User: The surface this nanobody covers is a patch of two helices and nearby loops, where nonpolar side chains sit beside acidic ones. The target is a response regulator from Acidobacteriota, possibly just one domain of it.

Target: MIPVKCLIADDADGARELLRYVLEGQEIEVIEARDGQEAIDLALEHTPDFVILDIGMPKVDGFGVVSALRGMQIFNATPILALTAASGDLNRRDFEKAGFTAWLPKPIRPAIIRQALADFTC

Starting nanobody: QVKLEESGGGLVQAGRSLRLSCAASEHTFEDAVLGWFRQAPGKERESVAVISGSKGSTSYADSVKGRFTISRDNAKKTLYLQMNSLKPEDTAVYYCAALDTRRNHEWSWGQGTQVTVSS

Computed backbone of the complex, before any changes:
Amino acid sequence: MIPVKCLIADDADGARELLRYVLEGQEIEVIEARDGQEAIDLALEHTPDFVILDIGMPKVDGFGVVSALRGMQIFNATPILALTAASGDLNRRDFEKAGFTAWLPKPIRPAIIRQALADFTC
Amino acid sequence: QVKLEESGGGLVQAGRSLRLSCAASEHTFEDAVLGWFRQAPGKERESVAVISGSKGSTSYADSVKGRFTISRDNAKKTLYLQMNSLKPEDTAVYYCAALDTRRNHEWSWGQGTQVTVSS
């Protein structure tokens, strides 16, 4: 059986460690990227089943990454979740228009991540 | 703004090869995510092959794996698609596309070049 793969992209080491902990607790294989360029490379190489992106990454930000992935049919149905700081990033329609499936607030909380995973994995 | 011009399309018999070229006009070509897309009559445009700007990571549609090869020449600012073992099902307008990493939000598209594969 091939395990579910998630690409996580965040330039903050602590944030990635927390995400990995929660995801591996759900037996999900984790692929880690530290910036948006790396996220695109790893998504092309590994074809993850879903993606979690910090918006404020260096080089290529989360909007750039989602634009690249949604340009390809293989990623049309792939859940892509945005990690966003603060209330200034709460415009749901902007995230949906960019191609995100959902958004999650920072700081990252395990219970919120687990709930989001349950919503996508029925 | 990236300007893209495709060339190399035409009429070819099944089993033969074609090489498509796409000339880009922008200094940021090396950082761009580049791709070949195609649209057959009555169908939606689909990705054929994509190549990243950083490591040159590639992704191919299942229907072309092993037959098509995407490559880039950063010195000439040119993207290529080598199409071997062509099938009638490959008949489409082929588009070159680039994602401008400085803007992060928009793909730029060429005008397209027709490829027709006859049996």

How is each variant judged?

Model: Each is compared with the baseline, the best design so far. Structures and effects on binding alike come from a model's assessment of the interface, so they are computed rather than measured. Numbering is sequential along each chain, not an antibody scheme.

User: What does V50N do in the binder's CDR2?

Model: Predicted affinity decreases. Both valine and asparagine rest against target M72, but binder S57 loses its hydrogen bond to target E45 and its contact with target D41. The cost may lie in those indirect losses. Valine stays.

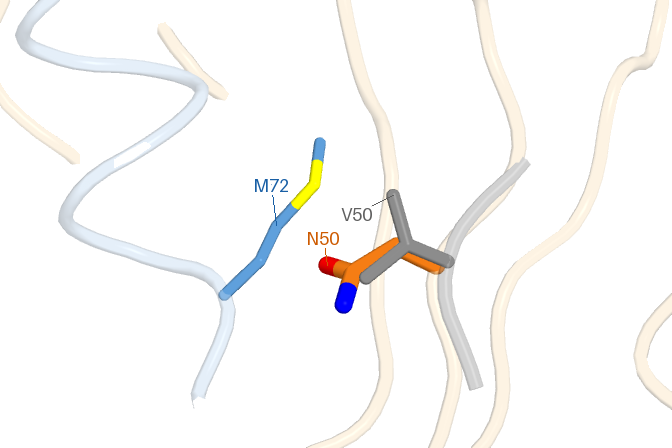
V50N beside target M72, with the old side chain gray, the new one orange and target residues blue. Here and below, any dashes link polar atoms that lie close in one sampled model; the text counts only contacts that most of the models share.

User: And V50I at the same position?

Model: Predicted binding is weaker, so the baseline stands. Isoleucine still meets target M72, while binder S47 loses touch with that methionine. The extra carbon may disturb the neighboring fit.

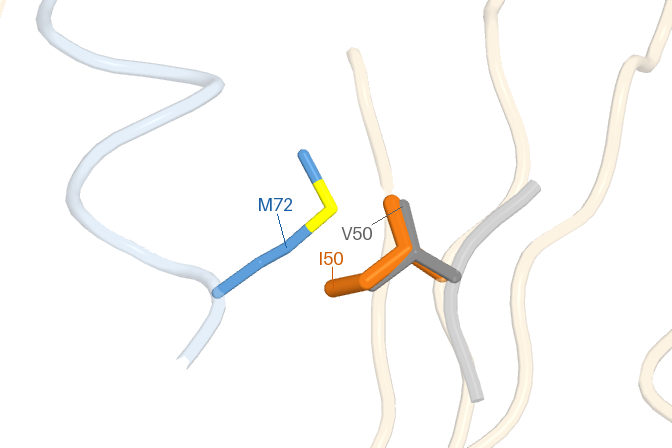
V50I beside target M72.

User: What about N104H in CDR3?

Model: Predicted affinity is about the same. Neither asparagine nor histidine holds a steady contact with the target, which probably explains the indifference. The mutation is not kept.

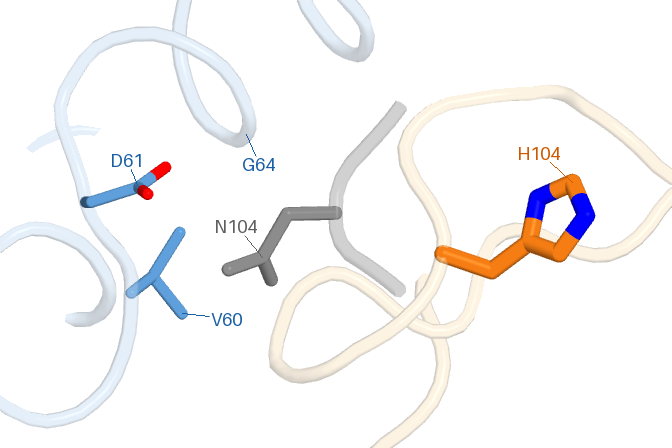
N104H with target V60, D61 and G64.

User: How does T101N fare, also in CDR3?

Model: Predicted affinity decreases sharply, and threonine stays. It lies against target V60, whereas the asparagine variant cannot be placed on the target with confidence. Threonine's methyl group may suit this nonpolar spot better than an amide does.

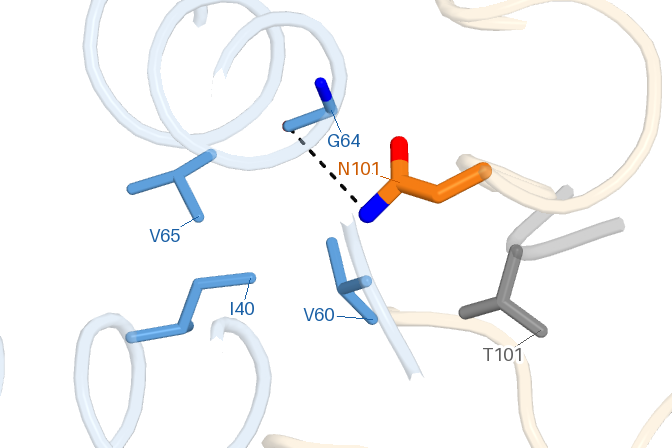
T101N with target I40, V60, G64 and V65.

User: What happens with W107F, further along CDR3?

Model: Predicted binding is far weaker. Tryptophan hydrogen-bonds to the backbone of target S67 and covers target A68 and G71. With phenylalanine, no reliable bound arrangement emerges. Its ring is smaller and lacks the indole NH donor, and either difference could matter. Tryptophan is retained.

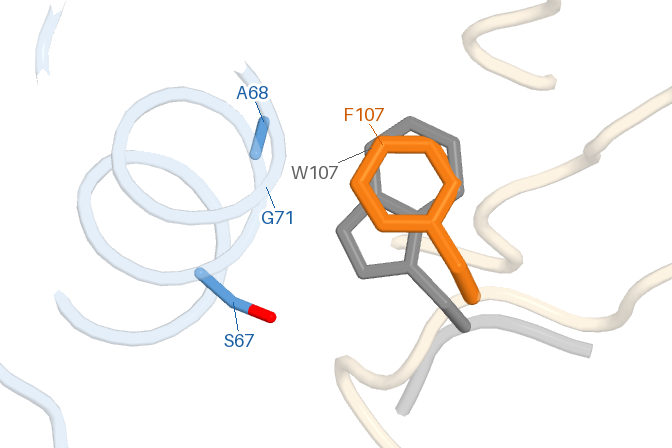
W107F with target S67, A68 and G71.

User: And S57L in CDR2?

Model: Predicted affinity increases, making this variant the baseline. Leucine gives up serine's hydrogen bond to target E45 but still lies against target D41, L44 and E45. A larger nonpolar side chain plausibly fits L44 and the carbon stems of the acids better.

Elsewhere, binder S47 gains a hydrogen bond to the backbone of target G71, and binder S59 and A61 reach target M72 and Q73, respectively. Binder V33 loses contact with target I40, as does binder W107 with target A68.

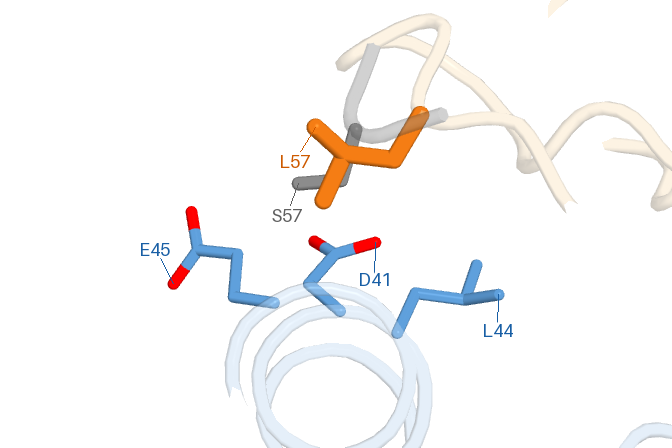
S57L with target D41, L44 and E45.

User: What does L99I do in CDR3?

Model: Predicted binding is stronger, and the mutation joins S57L in the baseline. Leucine touches target S67 and A68, while isoleucine touches G64 and A68. Binder T101 shifts from target V60 to G64, binder V33 regains target I40, and binder D31 adds a backbone hydrogen bond to target Q37. Branching nearer the backbone may let the loops settle differently in this design.

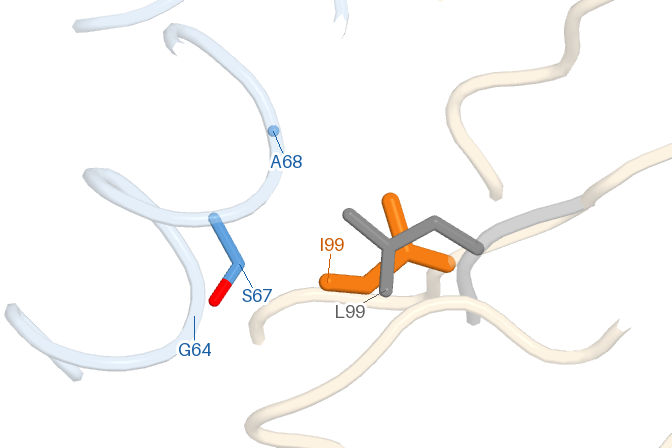
L99I with target G64, S67 and A68.

User: What about G53A in CDR2?

Model: Predicted affinity increases, so alanine is carried forward too. Glycine has no lasting target contact and alanine only grazes target Q37, but binder K55 gains a backbone hydrogen bond to target D41. Alanine restricts the backbone more than glycine, so it may steady the loop.

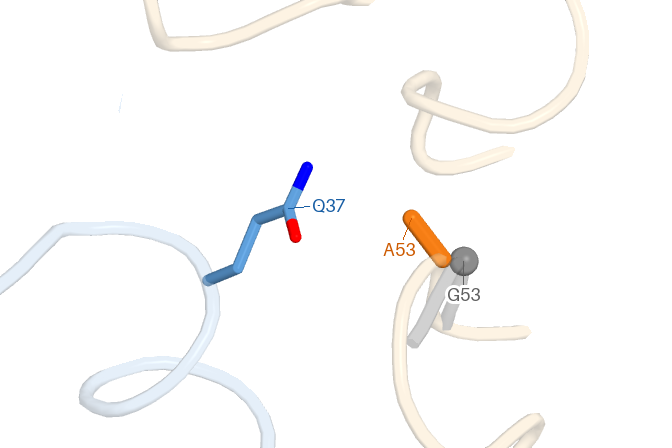
G53A beside target Q37.

User: How does R102Q in CDR3 compare?

Model: There is little change in predicted binding, and arginine stays. It merely brushes target Q37 and D61, and glutamine is similarly marginal at target K59 and D61. The positive charge appears to contribute little, despite the nearby acid.

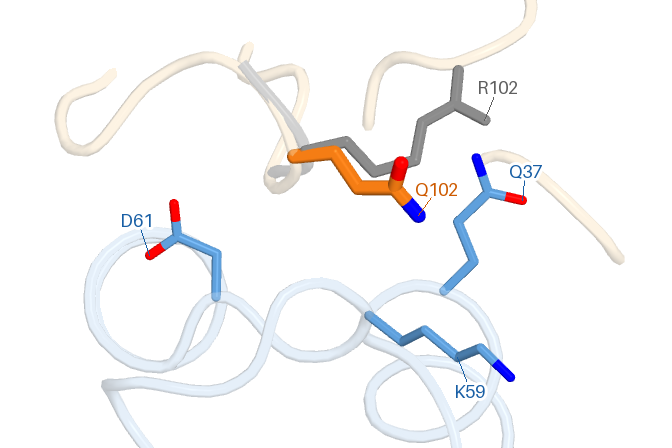
R102Q with target Q37, K59 and D61.

User: And H105L in the same loop?

Model: A large decrease in predicted affinity follows. Histidine hydrogen-bonds to target D61, leans on target F63 and makes a backbone hydrogen bond to target S67. The leucine variant yields no trustworthy complex. Leucine could offer nonpolar contact but no side-chain hydrogen bond or flat ring, which may explain the loss. Histidine remains.

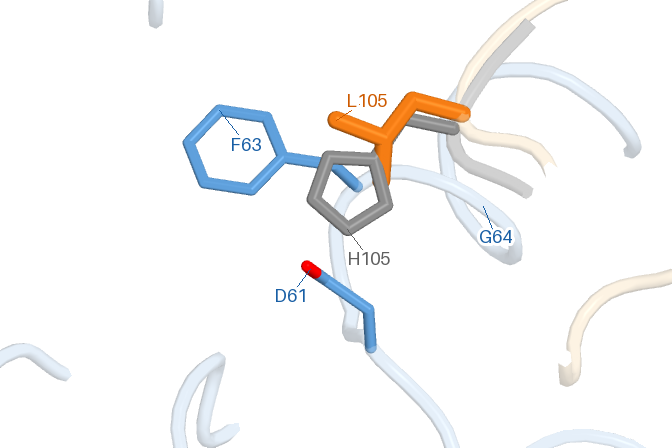
H105L with target D61, F63 and G64.

User: What does D31L do in CDR1?

Model: Predicted binding is weaker, so aspartate is kept. Its backbone hydrogen bond to target Q37 disappears, and leucine finds no steady partner. Binder K55 loses its backbone hydrogen bond to target D41 and its salt bridge with target E45, and binder L57 also leaves E45. New contacts, from binder V33 to target M72 and binder S54 to target Q37, apparently fail to compensate.

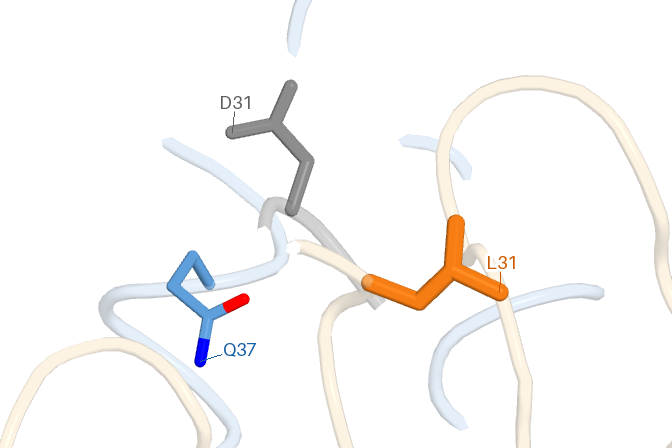
D31L beside target Q37.

User: What about S54N in CDR2?

Model: Predicted affinity holds roughly level. Serine and asparagine both just skim target Q37 and D41, so the longer polar side chain seems to add nothing. The baseline is unchanged.

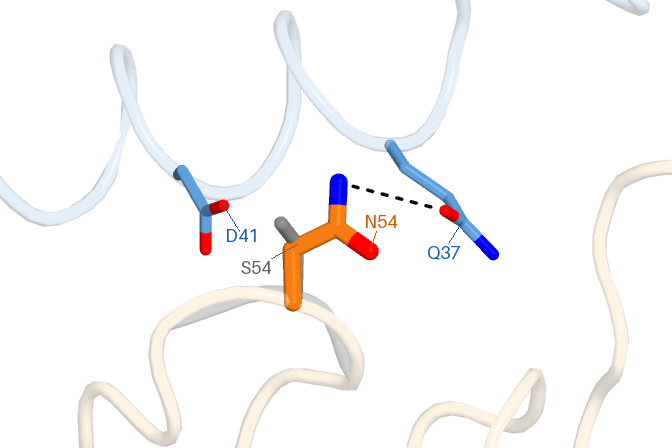
S54N with target Q37 and D41.

User: What does V50N do on the current baseline?

Model: This time predicted binding is about the same, and valine stays. Asparagine preserves the contact with target M72 and adds a hydrogen bond to the backbone of target G71. Binder S47, A61 and I99 gain contacts with target M72, Q73 and S67, respectively. These gains may only offset the cost of burying an amide. The same mutation lowers predicted affinity in the starting design, so its effect seems to depend on the surrounding sequence.

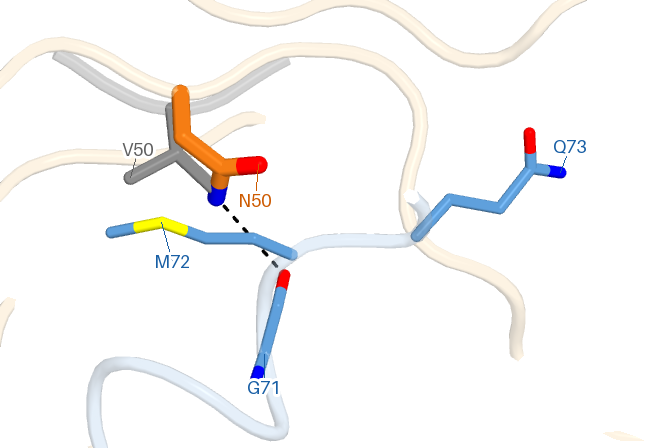
V50N with target G71, M72 and Q73.

User: And S52D in CDR2?

Model: Predicted binding is much weaker. Serine hydrogen-bonds to target D41, while aspartate leaves the binder's placement uncertain. Replacing a hydroxyl donor with a negative charge beside that acid probably causes repulsion. Serine is retained.

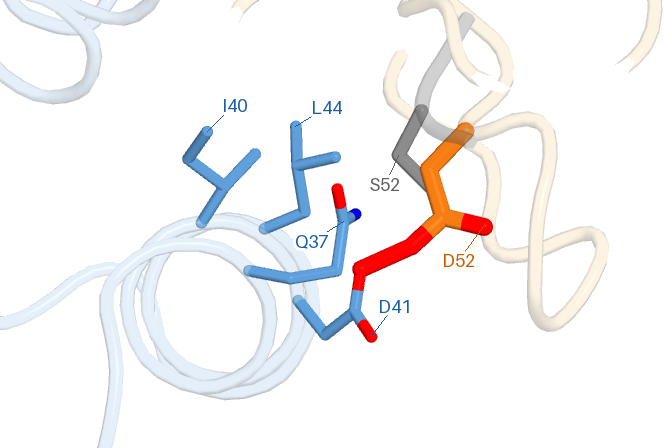
S52D with target Q37, I40, D41 and L44.

User: What happens with I99L, which restores the original CDR3 residue?

Model: Predicted affinity is essentially unchanged, so isoleucine stays. It now contacts target A68, while leucine reaches both S67 and A68. The contacts do not explain why the earlier gain is not simply reversed, though G53A is now present and may make the choice less important.

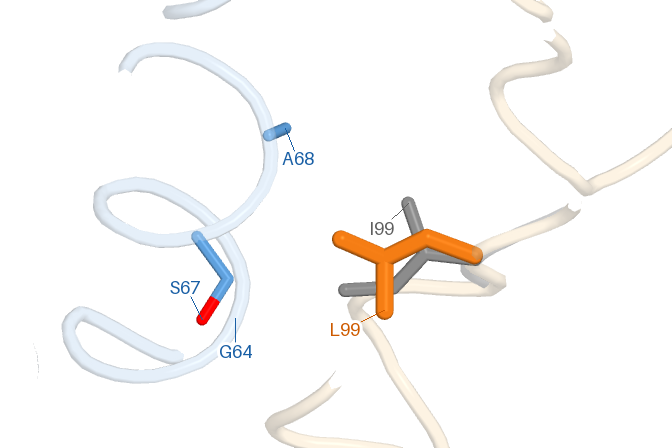
I99L with target G64, S67 and A68.

User: How does R102S fare in CDR3?

Model: Predicted binding hardly changes, and the mutation is not adopted. Arginine grazes target Q37 and D61, and serine only D61. As with glutamine, this suggests a peripheral position.

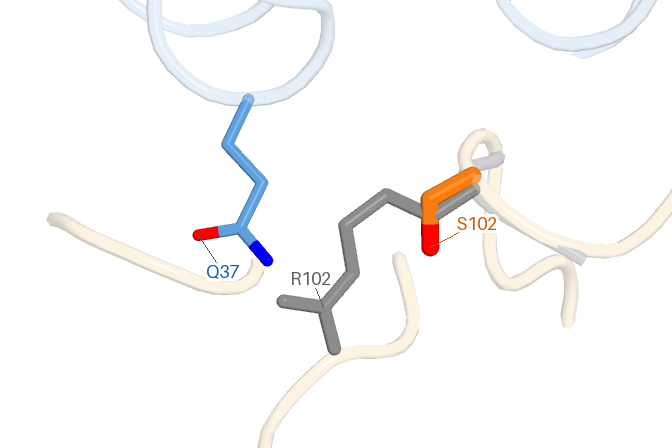
R102S with target Q37.

User: Which design is best overall?

Model: The variant carrying G53A, S57L and L99I, whose predicted binding is far stronger than the starting design's and whose interface is modelled confidently.

Final nanobody: QVKLEESGGGLVQAGRSLRLSCAASEHTFEDAVLGWFRQAPGKERESVAVISASKGLTSYADSVKGRFTISRDNAKKTLYLQMNSLKPEDTAVYYCAAIDTRRNHEWSWGQGTQVTVSS

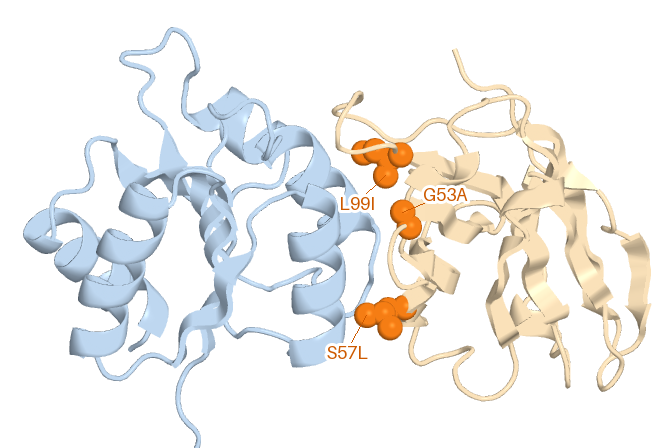
The whole final complex, with the target pale blue, the binder pale orange and the side chains of G53A, S57L and L99I as orange spheres.

User: What does this target want from a binder?

Model: Along the target's helix bearing D41, L44 and E45, the predictions favor a small hydrogen-bond donor at binder position 52, alanine at 53 and nonpolar leucine at 57. Binder K55 supplies a salt bridge, though no variant tests it directly, and binder D31 holds target Q37 through a backbone hydrogen bond.

Across the target's stretch from D61 to M72, they favor binder T101 for compact packing, H105 and W107 for rings that can also hydrogen-bond, a branched nonpolar residue at 99 and valine at 50. Binder positions 54, 102 and 104 tolerate the substitutions tried.

The predictions argue most strongly against an acid at binder position 52, asparagine at 101, leucine at 105 and phenylalanine at 107, and also against leucine at 31 and isoleucine at 50.